Designing a small binder for a bacterial flavodoxin domain

The chemical problem at this site is how to cover a greasy surface while living with the charges around it. One target helix displays Phe123, Leu127, Met130 and Leu131, with the acidic Asp124 among them and Lys137 and Lys138 at the far end. Beside it, target loops offer aromatic rings and backbone groups that can accept or donate hydrogen bonds.

Our target is a bacterial flavodoxin domain-containing protein: MKNGMIVYQSKYGAVKKYVHWLQEATGFSSLETPKAKIAEVMDYDTIIFCGGIYASGIAGLSFLKKNTNQLKDKEILIFCVGASAPEEDVVKKLREQNLTGPLKDIPLFYGRGQWQESKMNFFDRNLVKMLRKAAAKKAPHTYDPQTKALMEANGQDCDWTDKKYLGPLVDYLEQGLY

Our starting binder has three helices and 69 residues: SDEIRRRIINLVDELEKSRKKGDKDEKKKKEAEELLIELQELFEELEKSDDDSDPVIRYLAAYIVDQFN

Modelled complex:
């Protein structure tokens, strides 16, 4: 039986949905990073970090980076959330950008998140409108994953979260029982 | 068109820094709004130069989509 903890950072709610589903699957407790302290995390053998993508970074990963010496003997897993469909290039880039040095071998899992245009400020809504107009003039087969997500949303709030994206992480944890 | 692309990338970097520093500062918010207007004007100018807009669209889409998840 694994003794595990989920440490997460959620901005718009998609990460919280995944944390809820992961708690149902594992029975693990959870802590949100602004309130998480290393002492609270040290009692667990398995730590799952969950966070949204943020300027090509992963929200909440700074907690791991600050505490690498204290966490070096723990099983560490990362589940990140982004609006783009999980194409191989997206996940590969995230690994290359975020999992360097002492973090390079940490398993990284990815789930699709939400798009909430109704919660955007004036700047972001106008930038999105400009981009959607410009992209509409281009052939859809030329779109990269981020442009595809932007155009798929088409001005609407979308929830692309799905329990299925947790499957590989849960399978990974279950392999450790054997 | 290369110069317009470079200016757009620089403005996005300035906008990102201004938003991070000025979320609570009305003067910084106003500066970010002015940068957004300049960005819109440059992007419209770039669209008139048809062949150069794809890299900018990809850059801006990555920028904004990675903000909302």
């Amino acid at each position: 039986m694994k003794n595990g903890m989920i440490v997460y950072q959620s901005k718009y709610g998609a990460v919280k949905k995944y944390v809820h589903w992961l708690q149902e699957a594992t029975g693990f407790s959870s802590l949100e990073t602004p309130k998480a302290k290393i002492a609270e995390v040290m009692d667990y053998d398995t730590i799952i970090f969950c966070g949204g993508i943020y300027a090509s970074g992963i929200a909440g990963l700074s907690f791991l980076k600050k505490n690498t010496n204290q966490l070096k003997d723990k099983e560490i897993l990362i589940f990140c959330v982004g609006a783009s469909a999980p194409e191989e290039d997206v996940v590969k880039k995230l690994r290359e950008q975020n999992l360097t040095g002492p973090l390079k071998d940490i398993p990284l899992f990815y789930g699709r998140g939400q798009w909430q245009e109704s919660k955007m400020n004036f700047f972001d809504r106008n930038l999105v409108k400009m981009l959607r107009k410009a992209a509409a003039k281009k052939a859809p087969h030329t779109y990269d994953p981020q442009t595809k997500a932007l155009m798929e949303a088409n001005g609407q709030d979308c929830d692309w979260t799905d329990k299925k994206y947790l499957g590989p992480l849960v399978d990974y944890l279950e392999q450790g029982l054997y | 068109s290369d110069e317009i692309r470079r200016r757009i990338i620089n403005l996005v970097d300035e906008l990102e820094k201004s938003r991070k520093k000025g979320d609570k500062d009305e003067k910084k918010k106003k500066e970010a709004e002015e940068l957004l207007i300049e960005l819109q004007e440059l992007f419209e100018e770039l669209e008139k130069s048809d062949d150069d807009s794809d890299p900018v669209i990809r850059y801006l889409a990555a920028y904004i989509v990675d903000q909302f998840n």

Nothing here has been assayed; every structure and every effect on binding is a model's prediction. Each mutant is built on the best design so far, which we call the parent, and compared with it. Mutations always refer to the binder.

Mutant 1. Swap in L60I and the binder is predicted to bind much like the parent. Leu60, on the binder's third helix, rests against the target's Leu131. Isoleucine keeps that contact and also reaches the target's Leu127. Moving the branch point of a nonpolar side chain apparently matters little here, so we keep the parent.

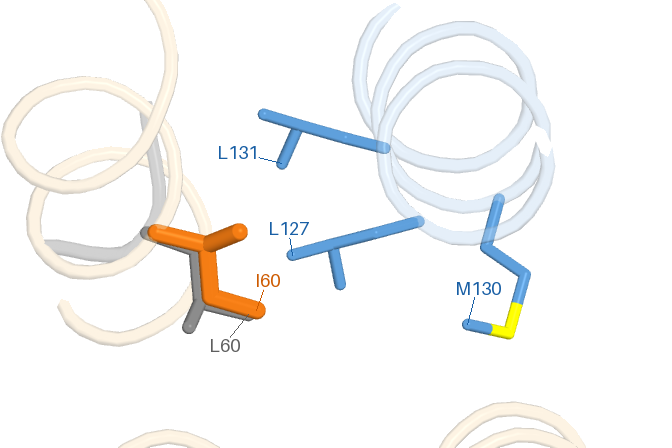
L60I beside the target's Leu127, Met130 and Leu131, with the old side chain gray, the new one orange and target residues blue. The close-ups each come from a single predicted structure, whose polar contacts are dashed; some don't hold up in repeat predictions, and the text doesn't count them.

Mutant 2. Grafting F68Y onto the parent improves its predicted grip on the target. Near the end of the binder's third helix, Phe68 lies against the target's Tyr12, Trp115, Met120 and Asp124. Tyrosine keeps these neighbors except Trp115, and adds Gln116 and Lys119. It also hydrogen-bonds to Asp124, while its backbone pairs with that of Gln116. The likely advantage is a ring that still packs but now brings a hydroxyl to a site containing a carboxylate. This becomes the parent.

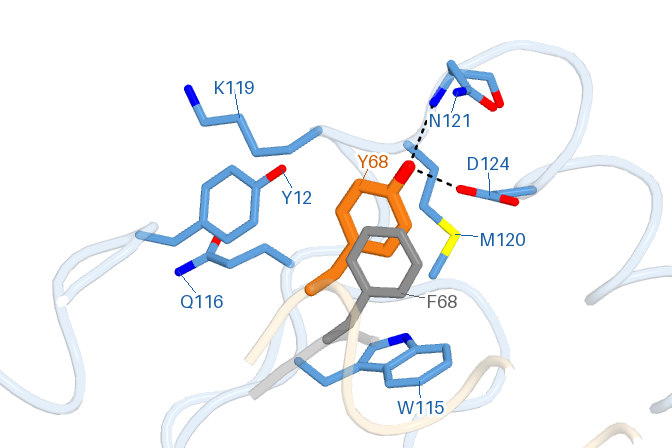
F68Y among target residues including Tyr12, Gln116, Met120 and Asp124.

Mutant 3. With L60I on this new parent, predicted binding is about the same. This time both leucine and isoleucine pack only against the target's Leu131. The two isomers again look interchangeable, and the parent stays.

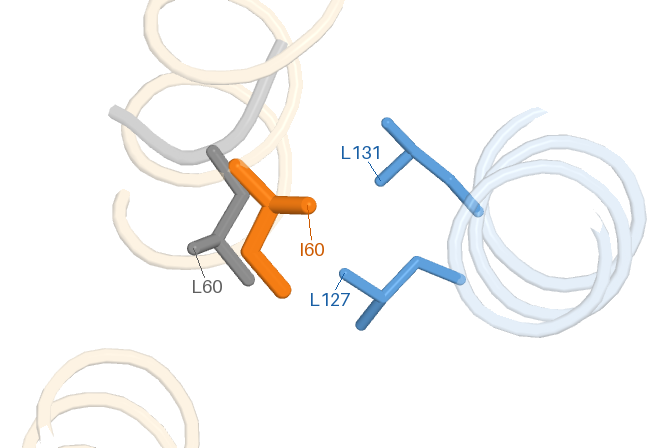
L60I with the target's Leu127 and Leu131.

Mutant 4. Provided A62T is present, the binder's hold on the target is expected to stay about level. Ala62, on the third helix, just grazes the target's Gln146. Threonine brushes Ser56 and Asp144 of the target as well, but its hydroxyl makes no steady hydrogen bond to them. This position seems too peripheral for the change to count, and we leave it behind.

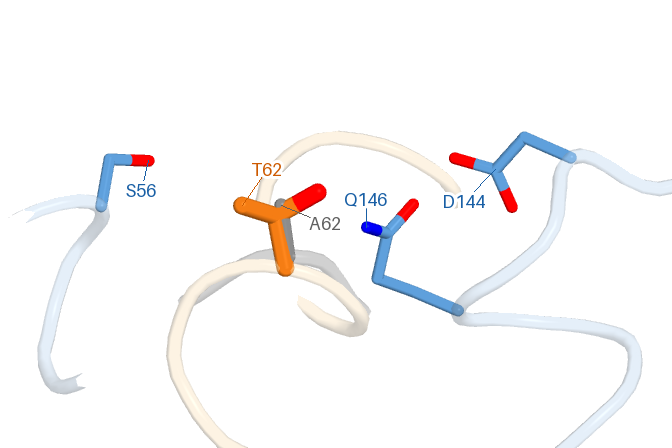
A62T near the target's Ser56, Asp144 and Gln146.

Mutant 5. Swap in R19I/K29Y/I57V/L60I and we end up with a stronger binder, by prediction. In this parent, Arg19 on the binder's first helix only skims the target's Asn121, Phe123 and Asp124, while Lys29 on the second helix leans on the target's Phe122. Their replacements, isoleucine and tyrosine, both settle against Phe123.

On the third helix, Val57 gives up the old contacts with the target's Ala134, Ala135 and Lys138 in favor of Leu131, and Ile60 spans the target's Leu127 and Leu131. Gathering nonpolar surface around these hydrophobic residues is a plausible source of the gain. We cannot credit any one mutation, although L60I alone has made little difference. All four go into the new parent.

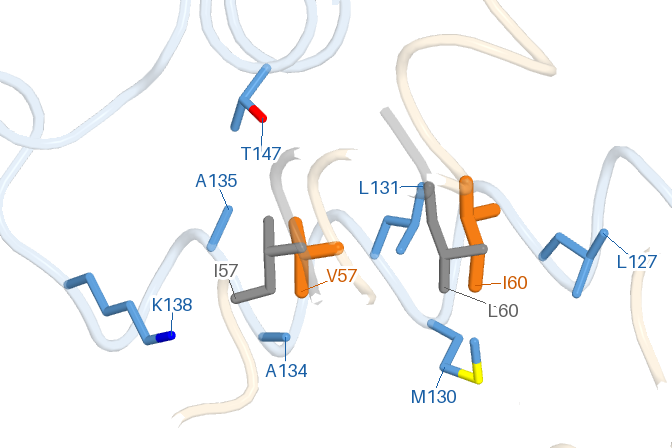
I57V/L60I facing target residues including Leu127, Leu131, Ala134 and Lys138.

Mutant 6. Grafting K20E onto the parent loosens its modelled grip. Neither lysine nor glutamate at this first-helix position makes a lasting contact with the target, so direct contacts do not explain the result. Reversing a charge might alter longer-range electrostatics or the binder's own helix, but that is conjecture. We keep Lys20.

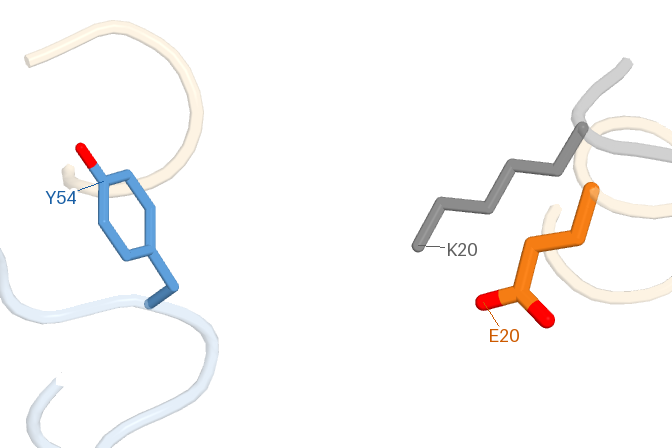
K20E with the target's Tyr54.

Mutant 7. After A32L/D54E/Y63V/Y68N, predicted binding is weaker. The binder's Leu32 touches the target's Phe123 as alanine did, and its Glu54 preserves the salt bridge to the target's Lys138. Val63 loses only a glancing contact with the target's Asp124.

The conspicuous change is at position 68. Asparagine retains just the target's Met120, giving up the rest of the tyrosine's packing and its hydrogen bonds to Gln116 and Asp124. Losing the ring is our leading suspect, though this mutant does not isolate it. The parent stands.

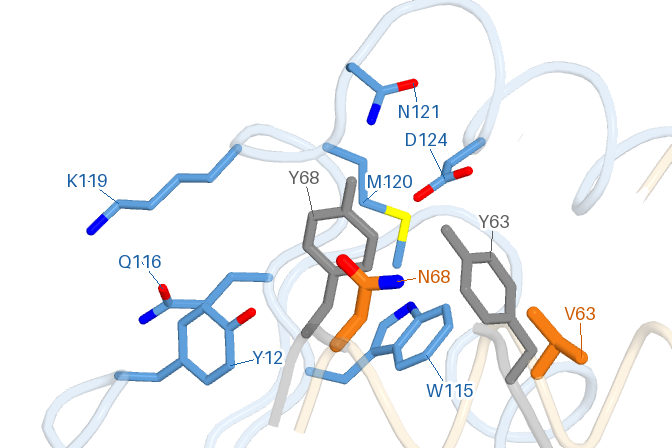
Y63V/Y68N with target residues including Tyr12, Trp115, Met120 and Asp124.

Mutant 8. Provided A61Q is present, the binder's hold is predicted to loosen. Ala61, on the third helix, sits against the target's Gln146. Glutamine trades that packing for a hydrogen bond to the target's Thr147. Meanwhile, the binder's Leu15 and Glu33 lose touch with the target's Leu127 and Phe123, respectively. Perhaps the longer side chain shifts the binder enough to cost more than the new bond returns. Alanine stays.

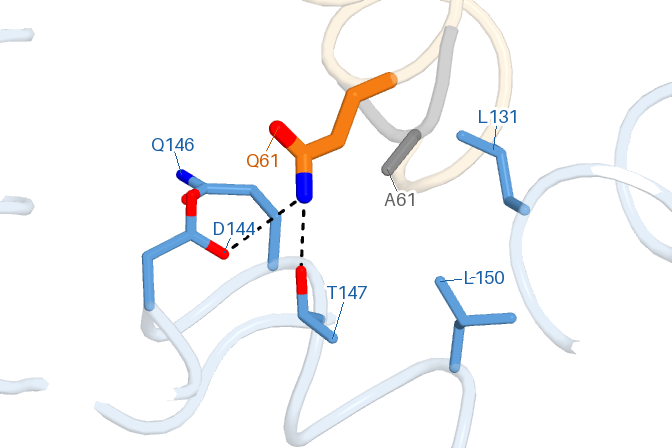
A61Q near the target's Leu131, Gln146, Thr147 and Leu150.

Mutant 9. Swap in K20E/L36Y/I64V/V65L and the model gives us a much weaker binder. The binder's Glu20 again has no steady partner, and its Tyr36 meets the target's Phe123 and Asn126 just as leucine did. On the third helix, shortening Ile64 to valine loses the target's Asp124 and Leu127, keeps Val128 and picks up Trp115. Next door, Leu65 exchanges the target's Ala83 for Ala149.

K20E is already unfavorable alone, and poorer packing along the third helix may add to that, but we cannot divide up the blame. None of these is kept.

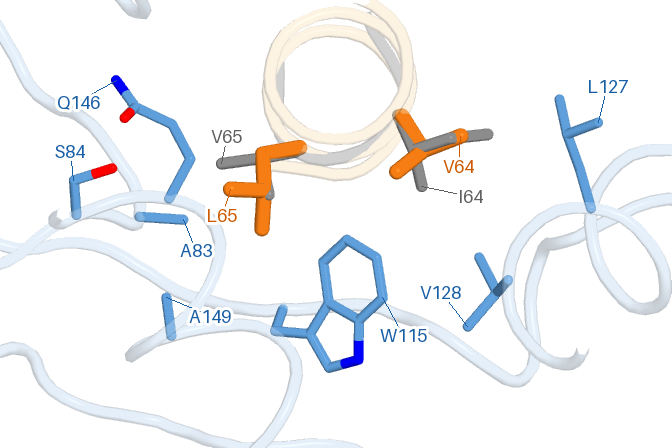
I64V/V65L with target residues including Ala83, Trp115, Leu127 and Val128.

Mutant 10. Grafting I60M onto the parent greatly loosens its computed grip. The binder's Ile60 covers the target's Leu127 and Leu131, whereas methionine touches only Leu131. Be careful with that explanation, though: leucine also touched only Leu131, and it matched isoleucine in earlier parents. So the lost contact is probably not the whole story. A compact, branched side chain may simply fit this spot better than a long, flexible one. We retain Ile60.

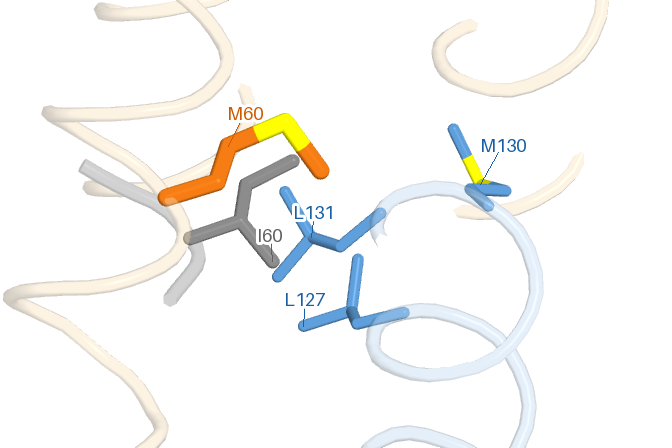
I60M against the target's Leu127, Met130 and Leu131.

Mutant 11. Binding after Q67K is predicted to be stronger. Gln67, late in the binder's third helix, hydrogen-bonds to the target's Lys11 through both side chain and backbone. Lysine keeps the backbone bond, and its side chain lies along the target's Asp124 and forms a salt bridge with it. Giving that carboxylate a positive partner, next to the hydrogen bond from the binder's Tyr68, probably accounts for the gain. This is our new parent.

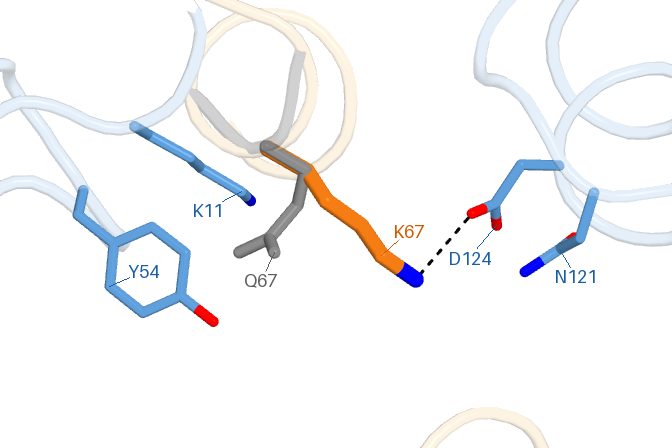
Q67K with the target's Lys11, Tyr54, Asn121 and Asp124.

Mutant 12. Provided A61Q is present in this parent, the predicted hold loosens sharply. Glutamine again hydrogen-bonds to the target's Thr147, and now it even keeps alanine's contact with Gln146. Yet the binder's Val65 comes off the target's Trp115, its Arg58 leaves the target's Asp144, and its Glu47 loses the salt bridge to the target's Lys137. Once more, extra bulk here seems to disturb the fit elsewhere, so the parent is unchanged.

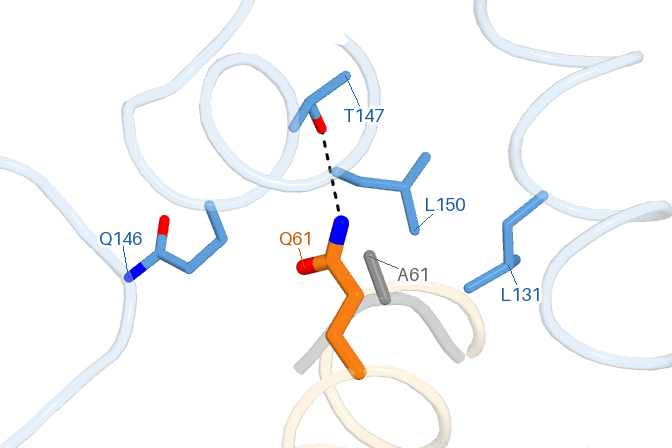
A61Q with the target's Leu131, Gln146, Thr147 and Leu150.

Mutant 13. Swap in L15V and the binder ends up far weaker in the prediction. Both residues at this first-helix position touch the target's Phe123, so look at the neighbors. The binder's Tyr29, Ala32 and Glu33 all lose that ring, while its Val12 gains it, and its Ile19 and Tyr29 pick up the target's Phe122. Valine is shorter and less suited to helices, and it may unsettle the pocket that the first two helices form around Phe123. Leucine stays.

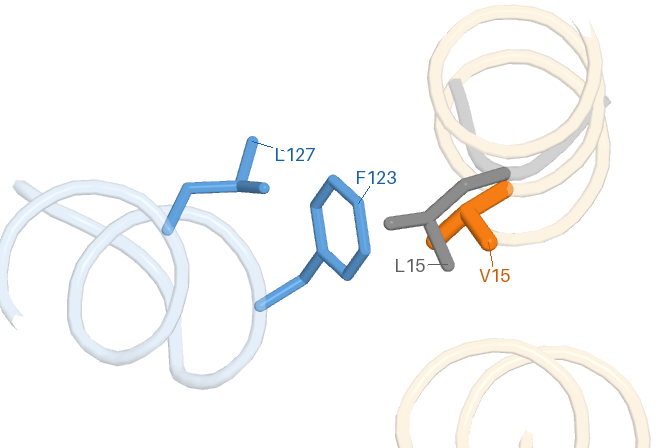
L15V beside the target's Phe123 and Leu127.

Mutant 14. Grafting S18A onto the parent leaves its predicted grip essentially unchanged. Neither serine nor alanine at this first-helix position has a steady contact with the target. The hydroxyl appears dispensable, but removing it brings no clear benefit, so we keep the parent.

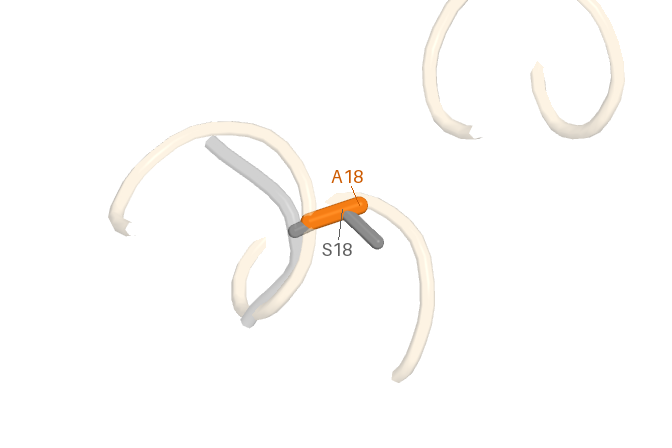
S18A, with no target residue close enough to draw.

Mutant 15. After G22S/E47M/A61Q/I64V, computed binding is much weaker. Position 22, in a binder loop, stays clear of the target. Met47, on the second helix, packs against the target's Ala134 and Lys137 but cannot make glutamate's salt bridge. Gln61 finds the target's Thr147 again and moves from Gln146 to Leu131, while Val64 loses the target's Trp115 and Leu127. A61Q alone causes a large drop in this parent, so we cannot tell what the other mutations cost. All are discarded.

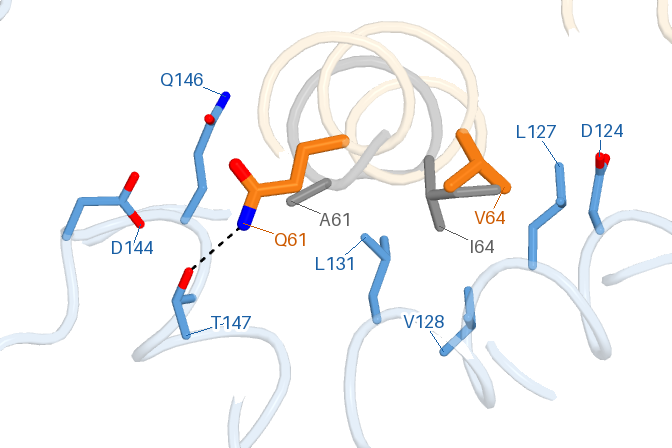
A61Q/I64V with target residues including Leu127, Val128, Leu131 and Thr147.

Mutant 16. Provided Y29K/L39A/I64R/D66Y is present, the binder's hold is expected to loosen drastically. The model cannot place this mutant on the target with confidence, so we can only discuss what the parent has to lose.

The binder's Tyr29 covers the target's Phe123, and its Leu39 covers the target's Leu127 and Met130. Its Ile64 sits in a largely nonpolar patch, presumably a poor home for arginine. Its Asp66 hydrogen-bonds to the backbone of the target's Ala55 and Ser56, which tyrosine is unlikely to reproduce. Any of these changes could matter, and none is carried forward.

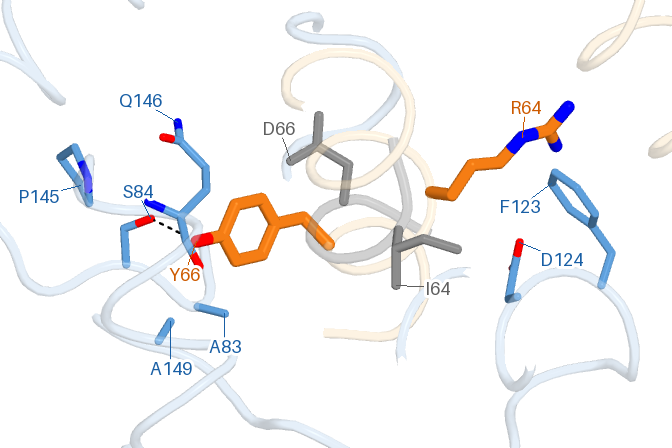
I64R/D66Y with target residues including Ala83, Phe123, Asp124 and Gln146.

The best design overall is therefore mutant 11, carrying R19I/K29Y/I57V/L60I/Q67K/F68Y. It has a confidently modelled interface and is predicted to bind far better than our starting binder.

Here is its sequence: SDEIRRRIINLVDELEKSIKKGDKDEKKYKEAEELLIELQELFEELEKSDDDSDPVVRYIAAYIVDKYN

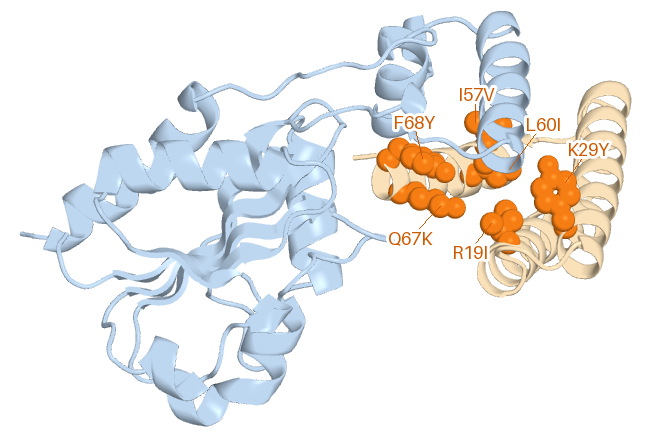
The whole final complex, with the target pale blue, the binder pale orange and side chains that differ from the start as orange spheres.

So what does this target want? The predictions favor a mostly nonpolar pocket for its Phe123, built from the binder's Leu15, Ile19, Tyr29, Ala32 and Leu36. Along the target's Leu127, Met130 and Leu131, they favor hydrophobic cover from the binder's Leu39, Phe43, Val57 and a branched residue at 60. The binder's Ile64 and Val65 extend that packing to the target's Trp115.

For the polar groups, the clearest preference is for tyrosine at binder position 68 and lysine at 67, both engaging the target's Asp124. The final model also pairs the binder's Glu47 and Asp54 with the target's Lys137 and Lys138, and anchors the binder's Asp66 and Asn69 to target backbone, although none of these is tested alone.

The predictions argue against valine at binder position 15, glutamate at 20 and methionine at 60, and, less directly, against losing the ring at 68 or shortening Ile64. They also favor keeping position 61 small, since the hydrogen bond that glutamine offers there comes with a poorer overall fit.